The surface this binder covered was a patch of helix, strand and loop on a response regulator from Blautia, where aromatic and aliphatic side chains lay among charged ones. The binder was a minibinder of 69 residues. Nothing here was measured in the laboratory: the structures and all binding outcomes were computational predictions.

The target sequence was: MIAALYDENAGERRQLADYLKQCGREELRTVKVIPFESHVEFCKAVRDRVENFDLLVVAQDGTFSLEVMDMLRQYTTEMKIFWFSDLDFSVRSYSYGTLWFGKKPVDLQAMRKAFKRVIQCECLPKTGL

The starting binder sequence was: GKSAKENLEELEEKVIKYGIKYIGQEEHRDDAIFALFIIRRLSAPLQKKFLKEFEKNPEEAIEKLKKLV

In silico complex, binder last:
């Protein structure tokens, strides 16, 4: 499993990466986390499919995360996305098709709940059920 | 009749309205987000089926969606 993680806060980005890897170990999955501190590099990597990402994690604070979510929606409709924000974007998250939205702080238990949905959706039938 | 695209859009609207109505309840917010993720990946016949199911009983429809995965 390959996860792209965007967060400009280096300490939080490292903590979230550690949480993702721990959740992977608990579910018997190897999780490779590719970190991004730049929205330009993150959005380019997703748009250009430079990796076969299984999960996108957007954890950037503030309203700028809305611009990132708008960009992601324009060139992917099928990616599994976690969105973590310091702001309550619960209603806005409905329009972006995220697998998970959570308000910060993000602890390991919150990441476990979100990660279980990734595992649950591994067997989700594609269109044509 | 409605197109497959129109059925999906209508179903999305109903799930969003459900999520907004119960926005103060964390589990219902999480369920609405998950339902939206699932319905966008369903076949056109299943989207039409769940549009009818959601009109009848939203909570039962969401539980059925969660069991598909």
């Amino acid at each position: 499993m390959i996860a792209a993680l965007y967060d400009e806060n280096a300490g939080e980005r490292r903590q979230l990466a550690d949480y993702l890897k721990q959740c992977g170990r608990e579910e018997l999955r190897t999780v490779k986390v590719i970190p991004f501190e730049s929205h330009v590099e993150f959005c380019k990597a997703v748009r250009d499919r430079v990796e076969n990402f299984d999960l996108l994690v957007v954890a950037q604070d503030g309203t700028f995360s809305l611009e990132v979510m708008d960009m992601l929606r324009q060139y992917t409709t099928e990616m599994k996305i976690f969105w973590f924000s310091d702001l309550d974007f619960s209603v806005r998250s409905y329009s972006y098709g995220t697998l998970w939205f959570g308000k910060k702080p993000v602890d390991l238990q919150a990441m476990r709940k979100a990660f279980k949905r990734v595992i649950q959706c591994e067997c989700l039938p594609k269109t044509g059920l | 009749g409605k197109s497959a695209k129109e059925n999906l859009e209508e179903l999305e609207e109903k799930v969003i309205k459900y999520g907004i109505k119960y926005i103060g309840q964390e589990e219902h917010r999480d369920d609405a987000i998950f339902a939206l993720f699932i319905i966008r990946r369903l076949s056109a016949p299943l989207q039409k089926k769940f549009l009818k199911e959601f009109e009848k009983n939203p909570e039962e429809a969401i539980e059925k969606l969660k069991k598909l995965v």

At the outset, the binder's second helix lay across the patch, running past target residues Y94, L99, F101, R117 and C121, while its first helix met target V91 and Y94. Each variant was made from the best design up to that point, which I'll call the parent sequence. Mutated positions always belong to the binder.

We began with F to R at position 37, which, according to the structural model, greatly decreased binding. The phenylalanine, in the second helix, had rested against target K80, L99, C121 and L124. With arginine, the binder could not be placed with any confidence, so I can only infer that a positive charge was unwelcome among those nonpolar groups and beside a lysine.

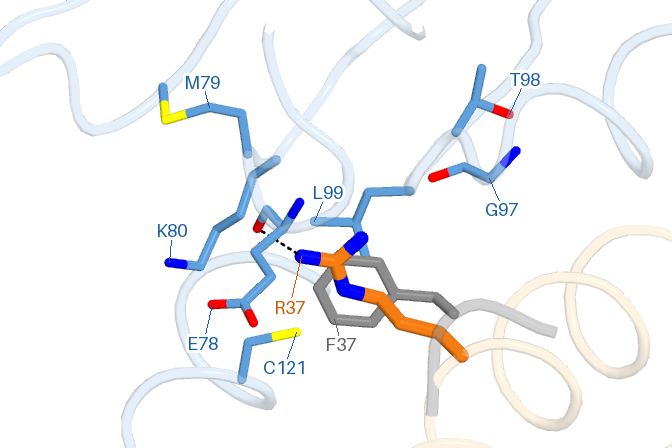
F to R at position 37, near target K80, L99 and C121, with the old side chain gray, the new one orange and the target's residues blue. Throughout, dashed lines are the polar contacts of just the one model drawn; the description keeps to bonds found in a majority of the models.

The substitution of D to Y at position 30, earlier in that helix, reduced predicted affinity. The aspartate's backbone had formed a hydrogen bond with target R117. Tyrosine leaned against target W100 and R117 without that bond, and binder R40 lost its bond to the backbone of target Y94. The added aromatic contact apparently did not repay those losses.

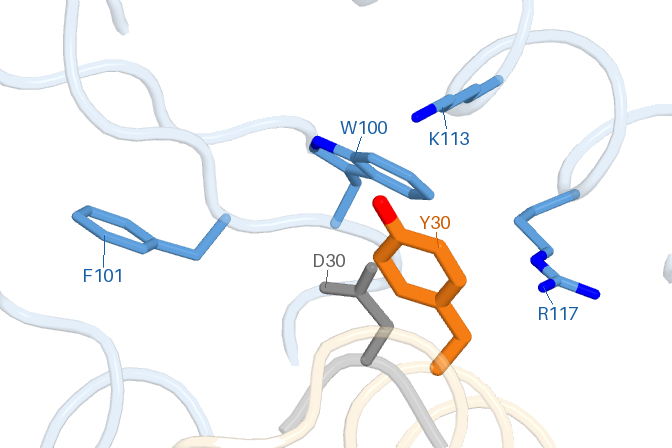
D to Y at position 30, with target W100, F101 and R117.

Benchmarked against the parent sequence, I to Q at position 33 ranked higher for predicted binding. Isoleucine, in the second helix, had touched target Y94, L99 and F101. Glutamine stayed against Y94 and made hydrogen bonds to target S93 and T98, including the T98 backbone. Binder R29 and R41 also gained bonds, although the first helix lost some contact with Y94. The longer side chain, unbranched near its base, may have fitted the site better. This variant became the parent sequence.

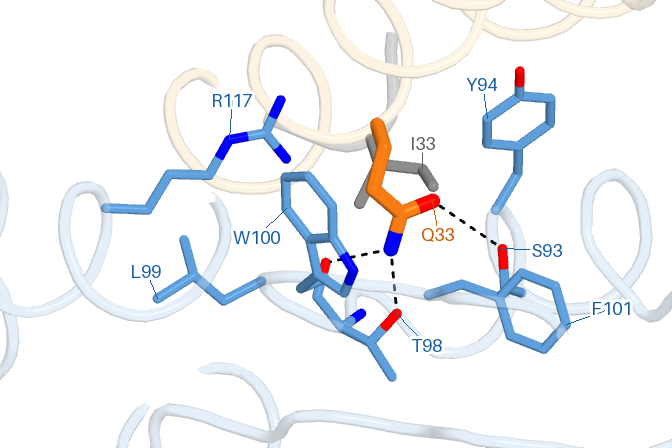
I to Q at position 33, with target S93, Y94, T98 and L99.

Computed affinity after R to T at position 41 stood far below that of the parent sequence. From the end of the second helix, arginine had reached the backbone of target T76 and T77 and hydrogen-bonded there. Threonine only lay against target L124, probably being too short to reach those loop carbonyls.

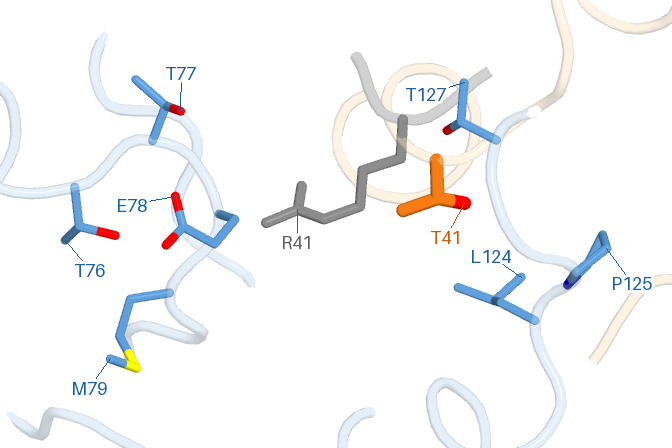
R to T at position 41, with target T76, T77 and L124.

With I to L at position 38, modelled recognition of the target was about equal to that of the parent sequence. This second-helix isoleucine had just grazed target L129, and leucine grazed C121 and L124 instead. Neither seemed to carry much of the interface, and the isoleucine stayed.

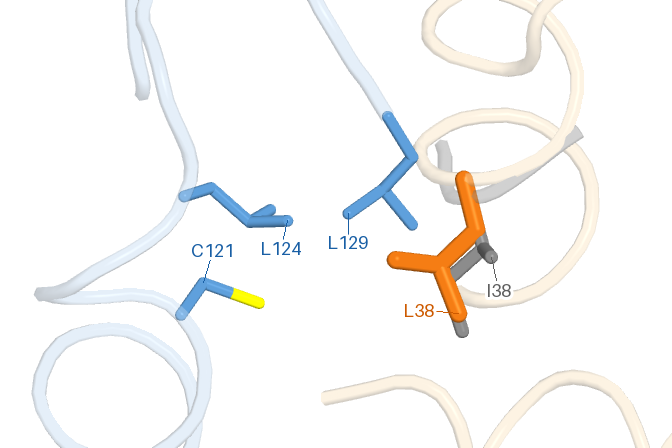
I to L at position 38, with target C121, L124 and L129.

Then came S to Y at position 43: a worse binder, by prediction. Serine, in the loop after the second helix, had been hydrogen-bonded to the backbone of target L129. Tyrosine gave that up for contact with target G128, and binder R41 lost its bond to target T77. A small polar residue probably nestled against the target's tail more easily than a ring.

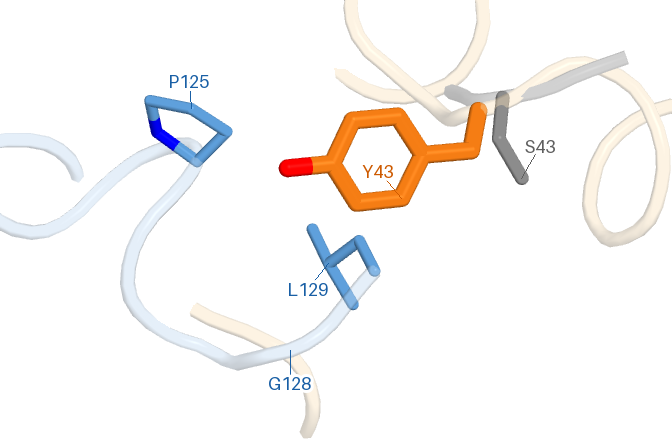
S to Y at position 43, with target G128 and L129.

According to the structural model, D to Q at position 30 increased binding. Glutamine kept the aspartate's backbone bond to target R117, lay against W100, and added a hydrogen bond to the backbone of F101. Next door, binder R29 also bonded to the F101 backbone, while binder R40 lost its bond to target Y94. A neutral amide on a longer arm seemed well suited to the target's strand. This mutation joined Q33 in the parent sequence.

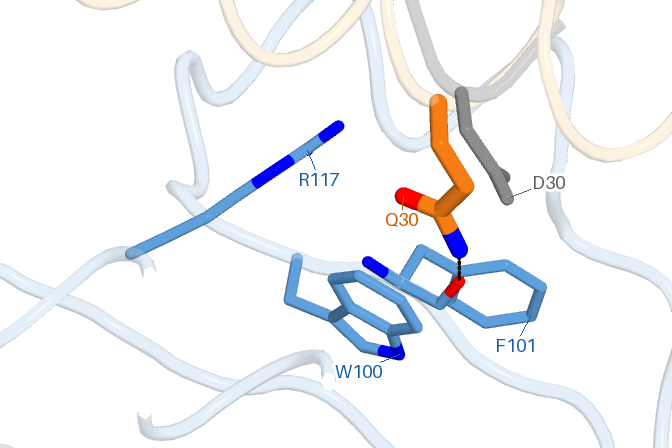
D to Q at position 30, with target W100, F101 and R117.

The substitution of Q to E at position 30 sharply reduced predicted affinity. Glutamate still touched target W100, but the bonds to F101 and R117 vanished, as did binder R29's bonds to target Y94 and F101. A new salt bridge between binder E26 and target K113 did not compensate. Glutamate has nearly glutamine's shape, but its carboxylate cannot donate a hydrogen bond, which was probably what the strand's backbone needed.

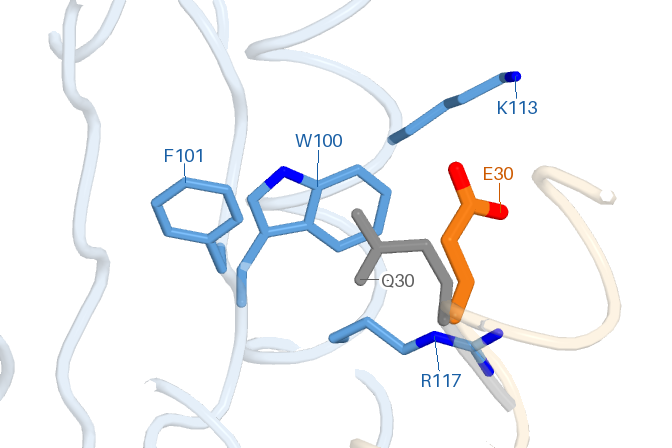
Q to E at position 30, with target W100, F101, K113 and R117.

Set against the parent sequence, Q to Y at position 30 ranked far lower for predicted binding. Like the earlier tyrosine, this one met target W100, but it made neither of glutamine's bonds, to F101 and R117. Contact with the tryptophan alone did not seem to be enough.

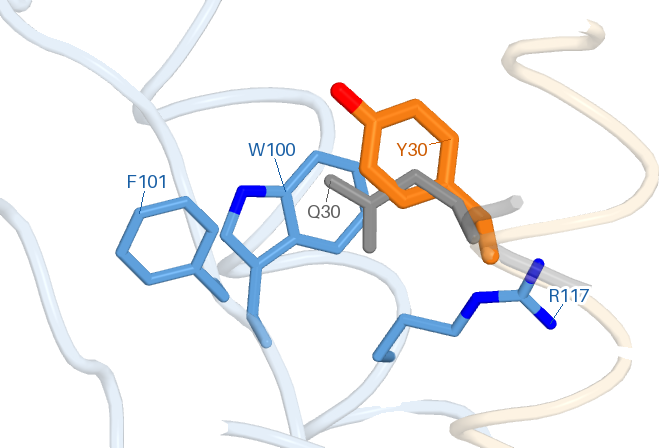
Q to Y at position 30, with target W100, F101 and R117.

Predicted affinity after I to V at position 20 stood roughly level with that of the parent sequence. Isoleucine, in the first helix, had touched target V91 and Y94, and the shorter valine reached only V91. The Y94 contact from here looked dispensable, but the mutation was not carried forward.

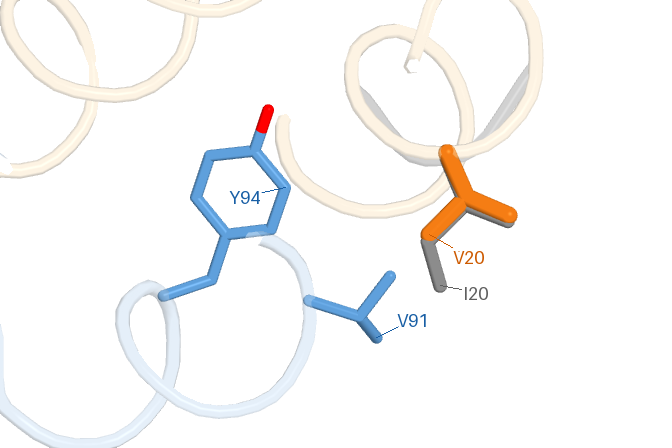
I to V at position 20, with target V91 and Y94.

In the variant with F to Y at position 37, computed recognition of the target was much the same as in the parent sequence. Both rings sat against target K80, L99 and C121. Unlike arginine, tyrosine preserved an uncharged aromatic face, which was probably what mattered. Phenylalanine remained.

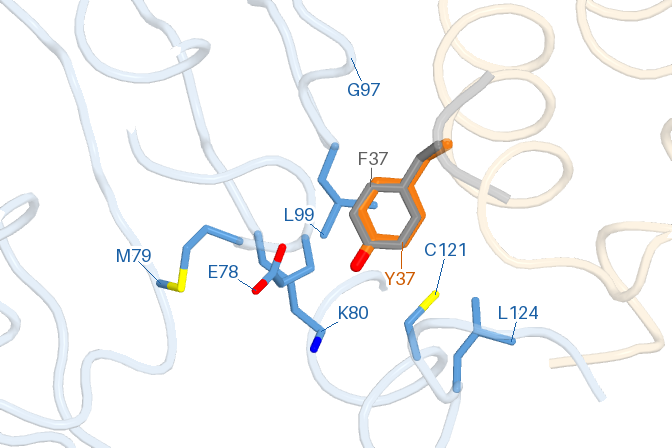
F to Y at position 37, with target K80, L99 and C121.

Next, D to L at position 31: weaker predicted binding. This second-helix aspartate had formed a salt bridge with target R117, whereas leucine hardly met the arginine at all. Binder K66 also lost its backbone bond to target Q120. Removing the partner of a positive charge was the likely cost.

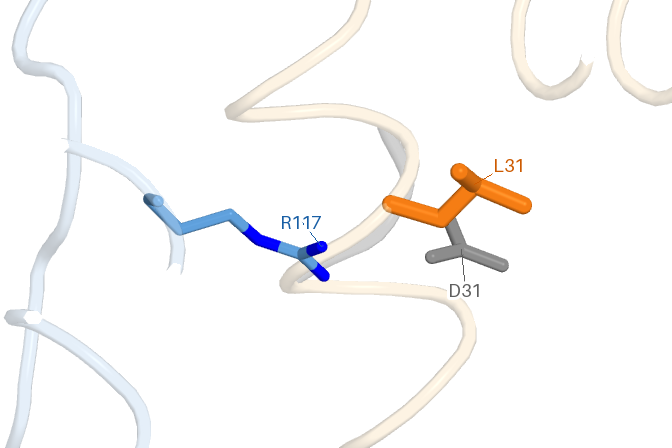
D to L at position 31, with target R117.

According to the structural model, L to Y at position 68 left binding essentially unaffected. Neither side chain, in the binder's fourth helix, held any lasting contact with the target, so there was presumably little to gain or lose. The parent sequence kept its leucine.

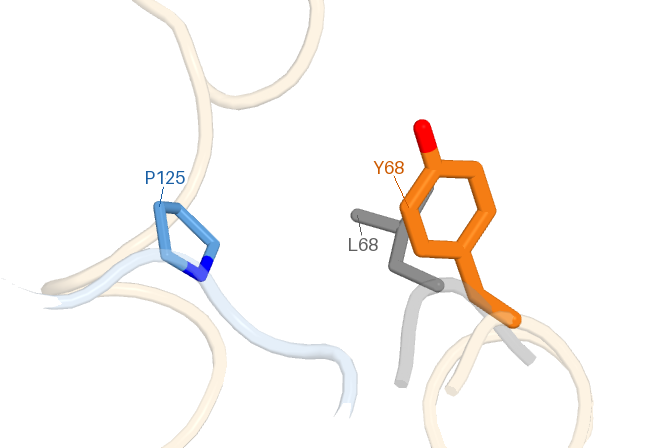
L to Y at position 68, with target P125.

The substitution of Q to F at position 30 greatly reduced modelled affinity. Phenylalanine retained the contact with target W100 and even the backbone bond to R117, but neither it nor binder R29 bonded to the F101 backbone. Binder Q33 shifted its own bond from the T98 backbone to that of F101, with no rescue. Of the residues tried at position 30, only glutamine made the F101 bond, which plausibly explained its advantage.

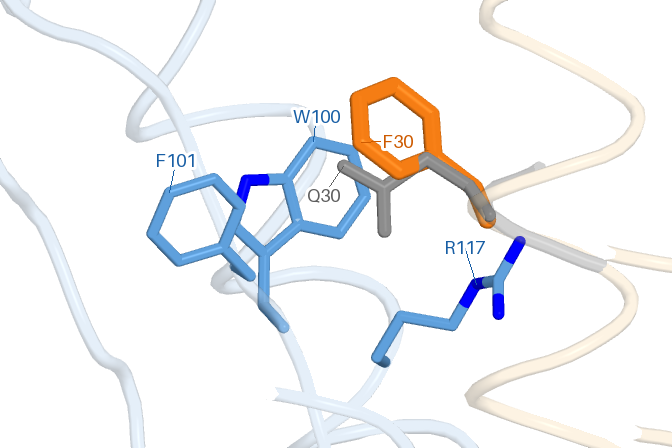
Q to F at position 30, with target W100, F101 and R117.

Compared with the parent sequence, I to L at position 23 ranked about equally for predicted binding. Isoleucine, in the loop after the first helix, had touched target S90, V91 and Y94, while leucine touched only V91. An aliphatic residue of the same size apparently sufficed, and the parent sequence was unchanged.

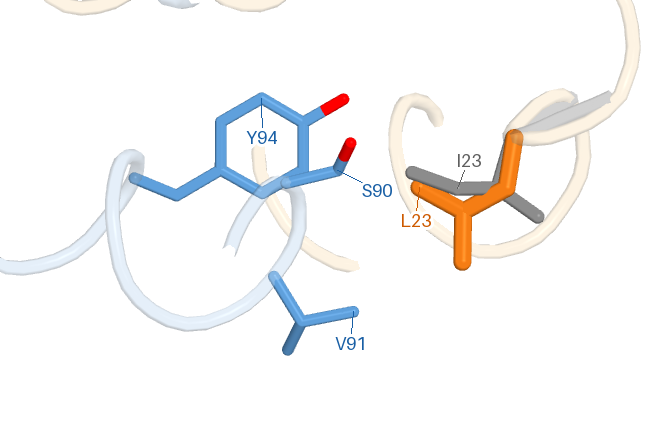
I to L at position 23, with target S90, V91 and Y94.

Expected affinity after F to A at position 34 fell far below that of the parent sequence. From the middle of the second helix, phenylalanine had spanned target L99, R117, Q120 and C121. Alanine reached only R117, probably leaving a hollow where a large nonpolar group had been buried.

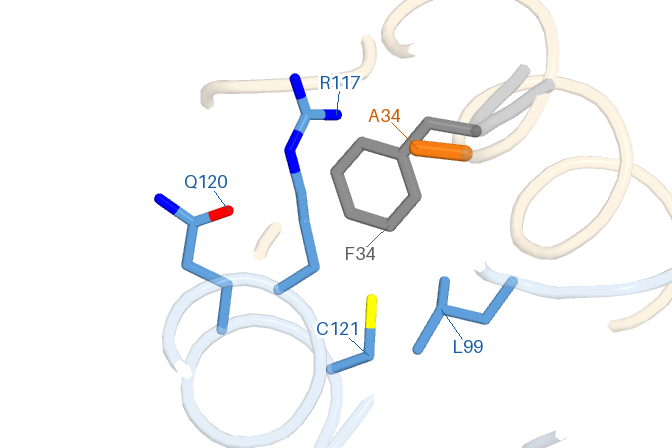
F to A at position 34, with target L99, R117, Q120 and C121.

With Q to L at position 33, predicted recognition of the target improved over the parent sequence. Glutamine's hydrogen bonds to target S93 and T98 gave way to close contact between leucine and S93, Y94, W100 and F101. So those bonds were not essential. Both glutamine and leucine reached S93, and both lack the original isoleucine's branch beside the backbone, so shape may have mattered, with leucine adding a nonpolar surface for the aromatic rings. This variant became the parent sequence.

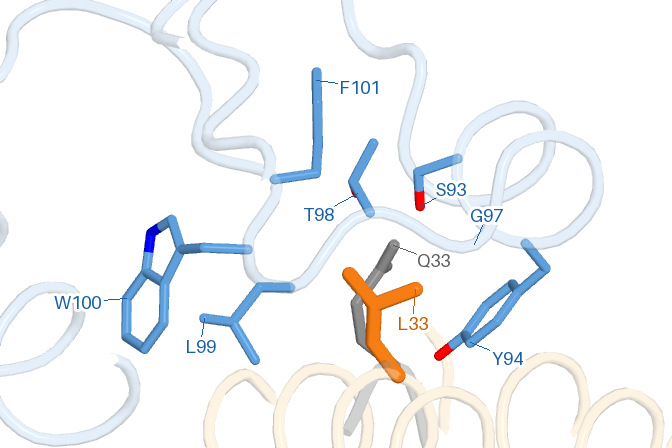
Q to L at position 33, with target S93, Y94, W100 and F101.

Then I to F at position 23: a poorer binder in the model. Isoleucine had been touching target S90 and V91; phenylalanine kept only V91, and binder R29 lost its backbone bond to target Y94. Leucine had given up S90 without penalty, so that loss did not explain the result. The ring's bulk may have disturbed its neighbours.

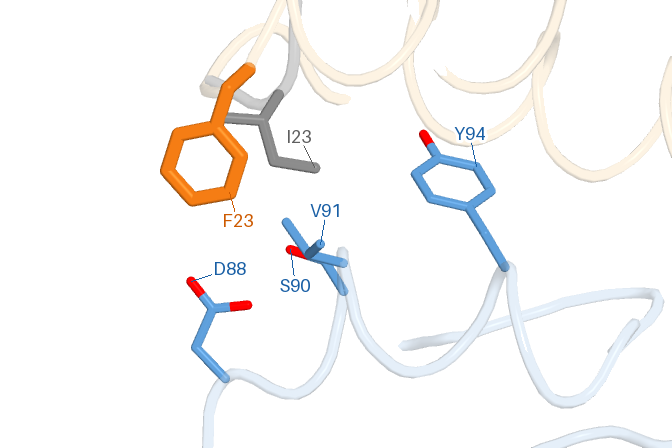
I to F at position 23, with target S90, V91 and Y94.

According to the structural model, F to M at position 34 left binding about where it was. Methionine kept phenylalanine's contacts with target L99, R117 and C121, missing Q120. Taken with the alanine variant, this suggested a need for nonpolar bulk, aromatic or otherwise. Phenylalanine was retained.

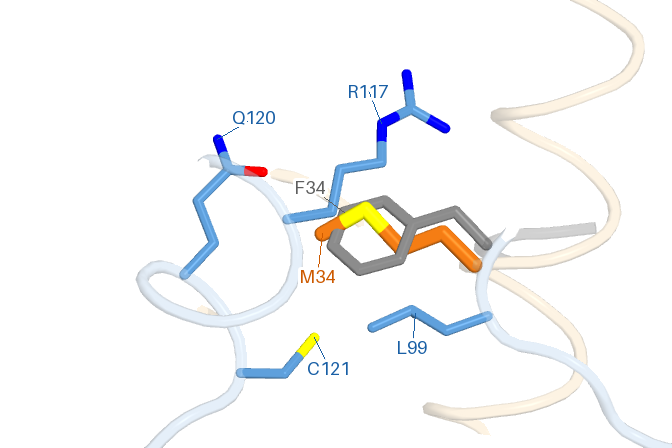
F to M at position 34, with target L99, R117 and C121.

The best design overall therefore differed from the start by D to Q at position 30 and I to L at position 33, the latter reached by way of glutamine. Its predicted binding was far better than the starting design's, and its interface was modelled with confidence.

The final sequence was: GKSAKENLEELEEKVIKYGIKYIGQEEHRQDALFALFIIRRLSAPLQKKFLKEFEKNPEEAIEKLKKLV

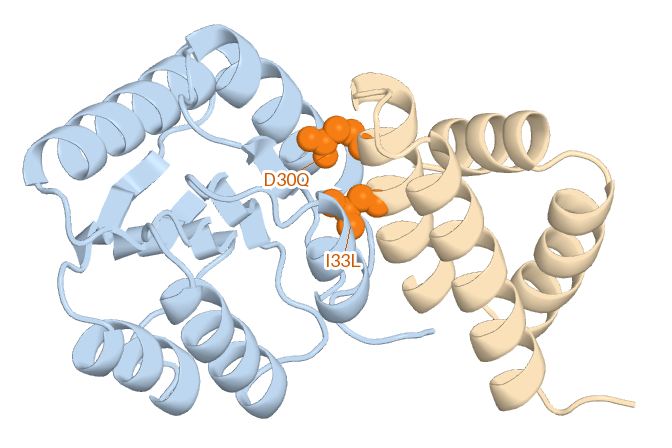
The whole final complex, with the target pale blue, the binder pale orange and the side chains that differ from the start as orange spheres.

So what did this target want? The predictions favored an interface carried by the binder's second helix. They favored glutamine at position 30, bonding to the backbone of target F101, and aspartate at 31, pairing with target R117. At 33 they favored leucine, settled among target Y94, W100 and F101. Position 34 called for a large nonpolar residue such as phenylalanine or methionine, and 37 for phenylalanine or tyrosine, both positions lying against target L99 and C121. At 41 they favored arginine, long enough to reach the backbone of the loop around target T77 and E78.

Toward the edges, positions 20, 23 and 38 accepted similar aliphatic residues, and 68 was indifferent to the mutation tried. The predictions argued against acidic or aromatic residues at 30, losing the charge at 31, shortening 34 or 41, arginine at 37, and bulky rings at 23 or 43.